# Editing a minibinder against a Corynebacterium hydrolase

The target is an alpha/beta hydrolase family protein from Corynebacterium.

Target sequence: MFEDFPIYSNGTKPGTLQRIILSGASHGGWLALVTALRHPGLIAGVVATCPIVDLSSYLATELGHKHRVEFPANPQHMDPATLLNSVNPIHLELLLVASEKDSIVQNQDLDSFCTHWKDIAGPVTLLRHEGGHYTPPSDEIEALEKQLLKFVTGQG

Starting minibinder sequence: MSEEEKKREEKYKKVDKINDKLLKAADELSSDFYKMDEDEFDAKIEELKELAKEYIEASGYGNVALIYFDAKKFKPYPLDLFRILYR

The predicted pose of the binder on its target:
Amino acid sequence: MFEDFPIYSNGTKPGTLQRIILSGASHGGWLALVTALRHPGLIAGVVATCPIVDLSSYLATELGHKHRVEFPANPQHMDPATLLNSVNPIHLELLLVASEKDSIVQNQDLDSFCTHWKDIAGPVTLLRHEGGHYTPPSDEIEALEKQLLKFVTGQG
Amino acid sequence: MSEEEKKREEKYKKVDKINDKLLKAADELSSDFYKMDEDEFDAKIEELKELAKEYIEASGYGNVALIYFDAKKFKPYPLDLFRILYR
Repeated sequence: MFEDFPIYSNGTKPGTLQRIILSGASHGGWLALVTALRHPGLIAGVVATCPIVDLSSYLATELGHKHRVEFPANPQHMDPATLLNSVNPIHLELLLVASEKDSIVQNQDLDSFCTHWKDIAGPVTLLRHEGGHYTPPSDEIEALEKQLLKFVTGQG
Repeated sequence: MSEEEKKREEKYKKVDKINDKLLKAADELSSDFYKMDEDEFDAKIEELKELAKEYIEASGYGNVALIYFDAKKFKPYPLDLFRILYR
């Protein structure tokens, strides 16, 4: 029922500034988290799909080391886990999508990050699926999409 | 074409242009962040935030603006929130 192109209307009155949601997967999820944590204000939430949340931990893995040139040489100022320690109290909502079978991003890191986020930054919704890093099972996609839509629109 | 259809088409054209700028800026950030110092990164983020404000103002309906970071090397499929909202 939404007529406006990539915009959700949640009944907000005309002329009122709306929520800005950042979104990304894996490397893009890392960038979305870094952006939100370094530039609060208009940003109301993040949708992070299988994100790299602890850059130091990721770069220590074999795969992370292989992709090191794709990240800053000195990562501590661009590491979501580290940045979360230095934010002032904010209300920044997080929806995190995780794969139970992810071989790239460690679920322990995601769990720890979500716990820390709840303590410092704001509400967290953690959604899990049984697919791979980028590939939710086809029979779970519709349910995941509904949850993402509810989060972005604020109707859930 | 009715007057309402004409207004909607003009609005979509304006919003679509801003959306193209947002996608381009996000793609540039994703591609170039490793070459940026913190000041350059922060400036690029402020550019994205200003484009998001333009997007919200152009829409006129008070909607959520979604900025999607698409790292060319990790392009996310099939769970693409941008596509979900765009449909």

All structures and outcomes here are computed predictions, not measurements.

## The binder's strand, adjoining loop and first helices

Problem 1. The first candidate combines E38Y in binder helix 2 with A65Y in its strand. The starting design has no reliable pose, so the old contacts are unknown. If built, would this candidate bind better?

Solution. Probably not; it is predicted to fall short. Its pose is also uncertain, and neither edit can be singled out.

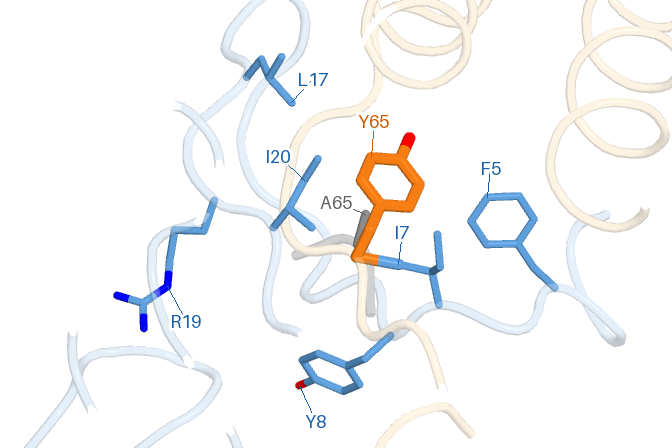
A65Y near target I7, R19 and I20, with the old side chain gray, the new one orange and target residues blue. The close-ups each come from a single predicted structure, whose polar contacts are dashed; the text counts only contacts that most of the models share.

Problem 2. N63S shortens a polar binder loop residue whose contacts are unknown. Would this edit mature affinity?

Solution. No, predicted affinity stays about flat. There is still no dependable pose to interpret.

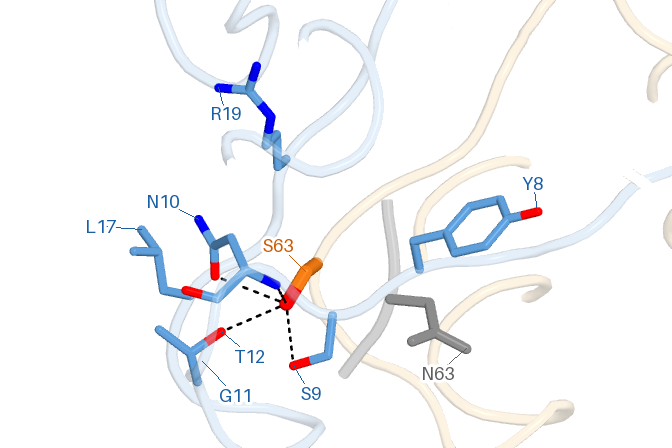
N63S with target N10, L17 and R19.

Problem 3. Y61F removes a hydroxyl from the same binder loop, while A65S adds one to the strand. Neither old residue has known contacts. Does this candidate outperform the start?

Solution. No, it is predicted to underperform. Its placement remains unresolved, so contacts offer no explanation.

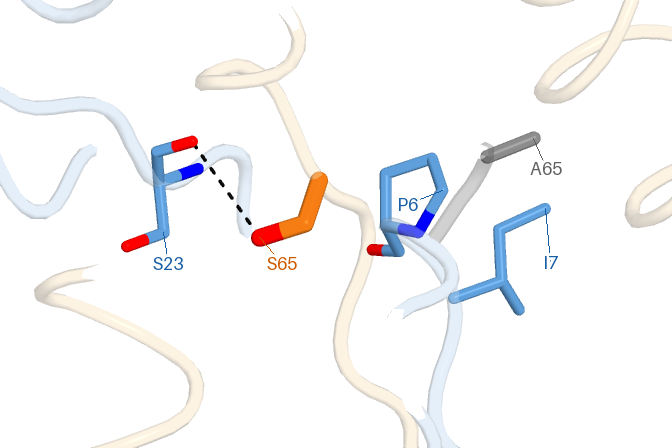
A65S with target P6, I7 and S23, the old binder laid onto the new pose.

Problem 4. Y34H gives binder helix 1 a smaller ring in place of a tyrosine with unknown partners. Is this favourable for binding?

Solution. Yes, the prediction is favourable, and this candidate becomes the parent sequence, the basis for further edits. A credible pose appears, with binder H34 against target F71. The smaller ring may fit this aromatic neighbour more easily.

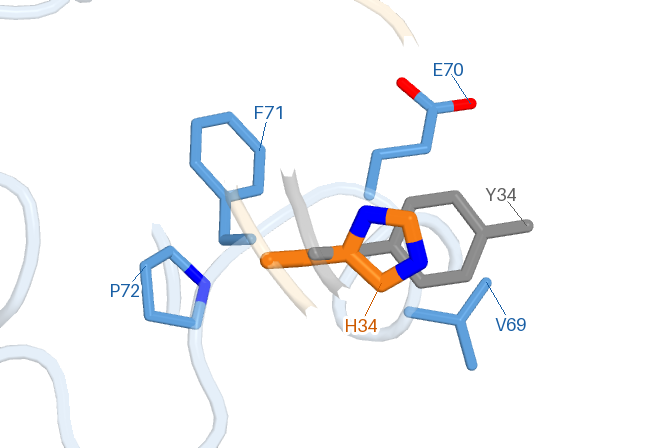
Y34H with target E70, F71 and P72.

## The target's nonpolar side chains

Problem 5. V64E puts an acid in the binder's strand, where valine rests against target V152. Is the result a stronger or weaker binder?

Solution. Weaker, by prediction, and the pose becomes uncertain. A charge is probably costly against this nonpolar partner.

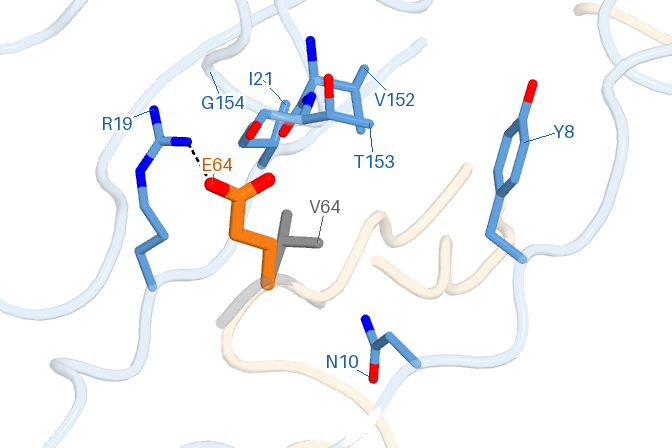
V64E with target R19, I21 and V152.

Problem 6. N19F places an aromatic ring in binder helix 1, where asparagine contacts target F5. If built, would it beat the parent sequence?

Solution. Probably not; it is expected to fall short. No reliable pose remains. Pairing aromatic rings can help, but this site may lack room or prefer a polar residue.

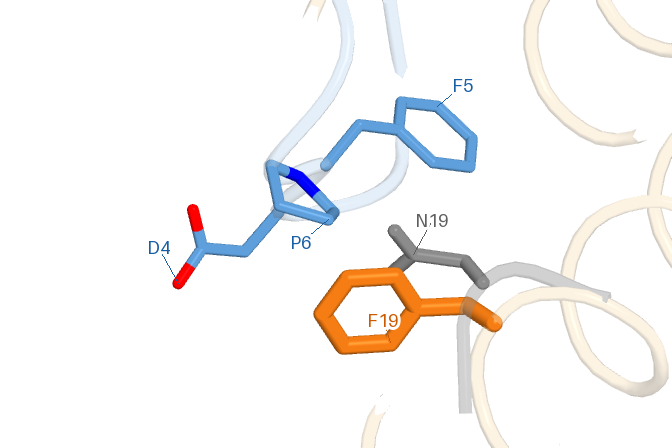
N19F with target D4, F5 and P6, the candidate laid onto the earlier pose.

Problem 7. F41L changes a binder helix 2 residue nestled among target L31, V34, T35, R38 and M78. Would this count as affinity maturation?

Solution. No, it erodes predicted affinity and leaves the pose unresolved. Leucine is still hydrophobic, but probably cannot cover this patch as the broad ring does.

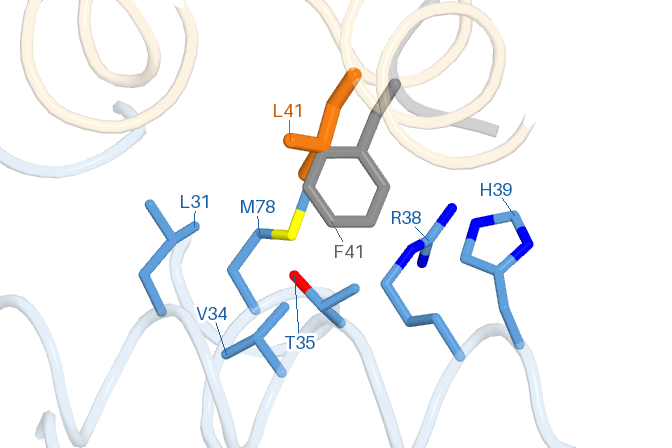
F41L with target L31, V34, T35 and M78.

Problem 8. F69E replaces a binder loop ring that touches target L22, G28, L31, A32 and T35, at a position whose backbone hydrogen-bonds to that of target S23. Does it outperform the parent sequence?

Solution. No, it is predicted to underperform, with no trustworthy placement. Glutamate likely sacrifices the ring's packing and brings charge into a largely nonpolar site.

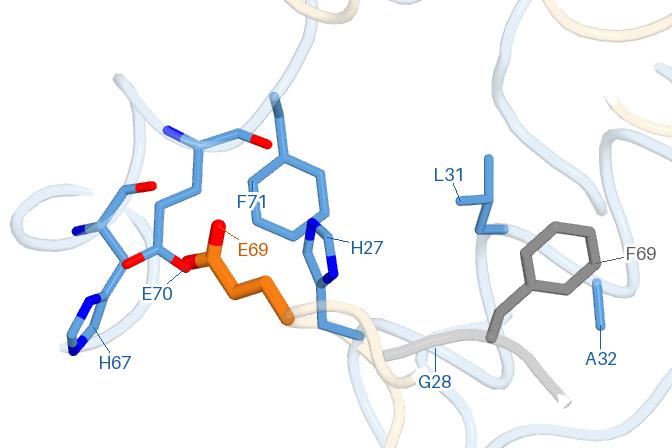
F69E with target G28, L31 and A32, the candidate laid onto the earlier pose.

## The binder's later helices and loops

Problem 9. This candidate combines K49A in binder helix 2 with L85R in helix 3. The lysine grazes target I20, H39, P40 and L42, while the leucine lies against target Y8. Is the pair favourable for binding?

Solution. Yes, the predicted gain is large, and both edits join the parent sequence. Binder A49 sits against target L42, while R85 only brushes target Y8. The pose shifts: binder N19 meets target D4 and hydrogen-bonds to the backbone of target F5, which binder L22 now touches too. Some contacts elsewhere disappear. Removing a long, charged side chain near target L42 may allow a better fit, but neither edit is tested alone.

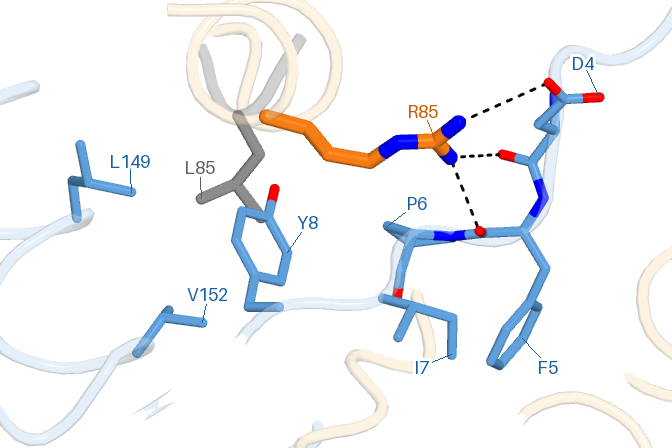
L85R with target F5, Y8 and V152.

Problem 10. A71I enlarges a binder loop residue that has no consistent target contact. Is the result stronger or weaker?

Solution. Weaker, as modelled. Binder I71 reaches target H27 and G28, but the pose shifts and the newly gained contacts with target D4 and F5 vanish. The added bulk may displace the binder, outweighing the extra packing.

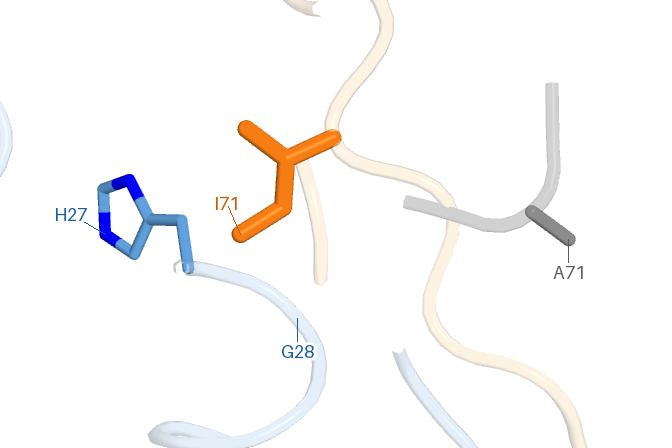
A71I with target H27 and G28, the old binder laid onto the new pose.

Problem 11. G60A adds a methyl group to a binder loop position that skims target P14 and G15. If built, would it beat the parent sequence?

Solution. Probably not; it is predicted to fall far short. Binder A60 finds no stable partner, the pose moves, and binder N19 loses target D4 and F5. The loop may need glycine's small size or unusual backbone angles.

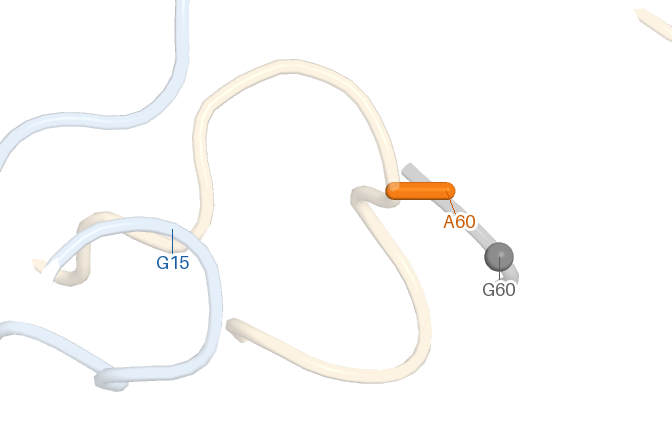
G60A with target G15.

## Facing the target's helices

Problem 12. F33H makes a ring in binder helix 1 more polar, where phenylalanine contacts target H27, W30, L31 and P72. Would this mature affinity?

Solution. Yes, predicted affinity improves, and F33H enters the parent sequence. Binder H33 stays against target W30 and L31 and adds a hydrogen bond to target H27, a plausible source of the gain. Binder N19 loses its contact with target D4 and its bond to target F5 here too, so those losses alone are unlikely to explain the previous two outcomes.

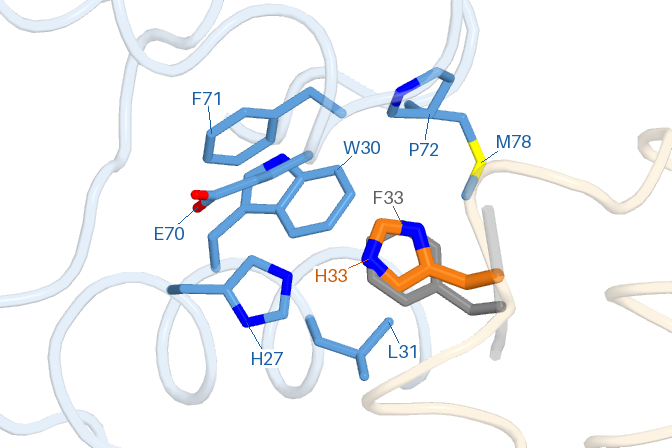
F33H with target H27, W30 and L31.

Problem 13. E38D in binder helix 2 is paired with A71I. Binder E38 forms a salt bridge with target R38 and a hydrogen bond with target H77, while A71 has no regular partner. Does this candidate outperform the parent sequence?

Solution. No, they are predicted to perform alike. Binder D38 keeps the hydrogen bond but loses the salt bridge, probably through shorter reach. Binder I71 again meets target H27 and G28, and the pose shifts. Because the parent sequence has changed since A71I was tried alone, E38D cannot be credited with offsetting it.

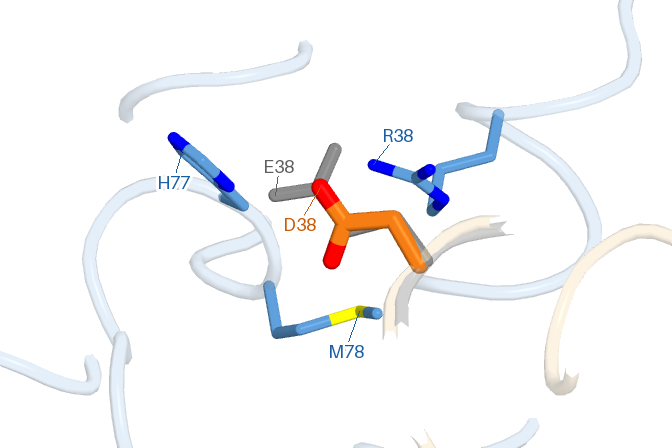
E38D with target R38, H77 and M78.

Problem 14. I84K puts a positive charge in binder helix 3, where isoleucine leans on target E145. Is this favourable for binding?

Solution. It is predicted to be neutral. Binder K84 forms no salt bridge with target E145 and only grazes target E3. Other contacts come and go, perhaps cancelling out.

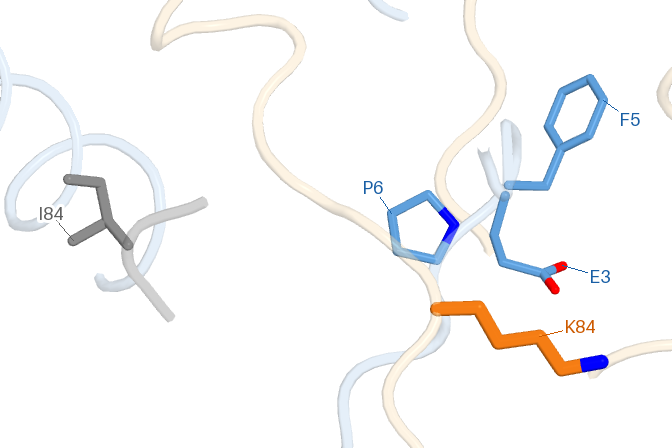
I84K with target E3, F5 and P6, the old binder laid onto the new pose.

Problem 15. I45V trims a binder helix 2 residue lying against target T35 and H39. Is the result stronger or weaker?

Solution. Neither; predicted binding is comparable. Valine keeps both partners, suggesting that the extra carbon contributes little.

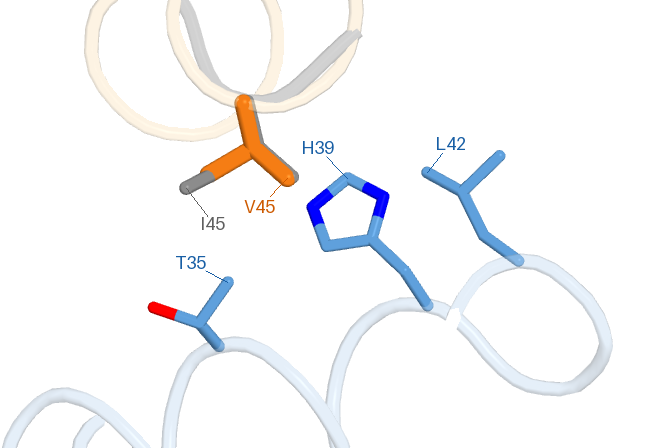
I45V with target T35, H39 and L42.

Problem 16. E46R reverses a charge in binder helix 2, where glutamate scarcely reaches target H39. If built, would it beat the parent sequence?

Solution. Probably not; they are expected to be even. Arginine makes the same glancing contact, so charge here seems to matter little.

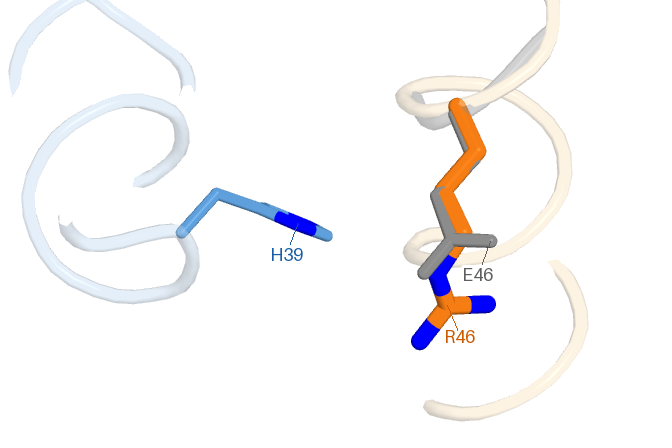
E46R with target H39.

## The whole interface

The best design carries F33H, Y34H, K49A and L85R. It has a well-defined modelled interface and is predicted to bind far better than the start.

Final sequence: MSEEEKKREEKYKKVDKINDKLLKAADELSSDHHKMDEDEFDAKIEELAELAKEYIEASGYGNVALIYFDAKKFKPYPLDLFRIRYR

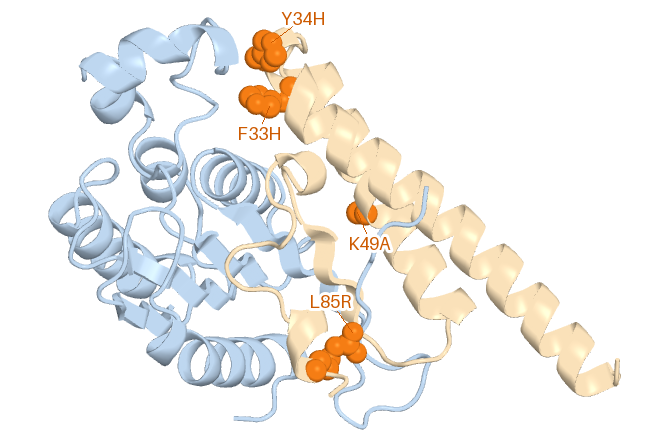
The final complex, with the target pale blue, the binder pale orange and side chains that differ from the start as orange spheres.

The predictions favour a binder whose N63, A65 and I67 pair backbone to backbone with the target strand at R19, I21 and S23. Large nonpolar rings at binder positions 41 and 69 cover the target helix around L31. Histidines suit binder positions 33 and 34, one hydrogen-bonding to target H27 and the other resting against target F71. Binder E38 and D42 form salt bridges with target R38, although the first may be dispensable.

The predictions also favour keeping binder G60 and A71 small, V64 nonpolar and N19 as it is, with A49 and R85 retained together. Binder positions 45, 46 and 84 tolerate the edits tried. The binder changes to avoid are acids at 64 or 69, leucine at 41, a bulky ring at 19 and, especially, even a methyl group at 60.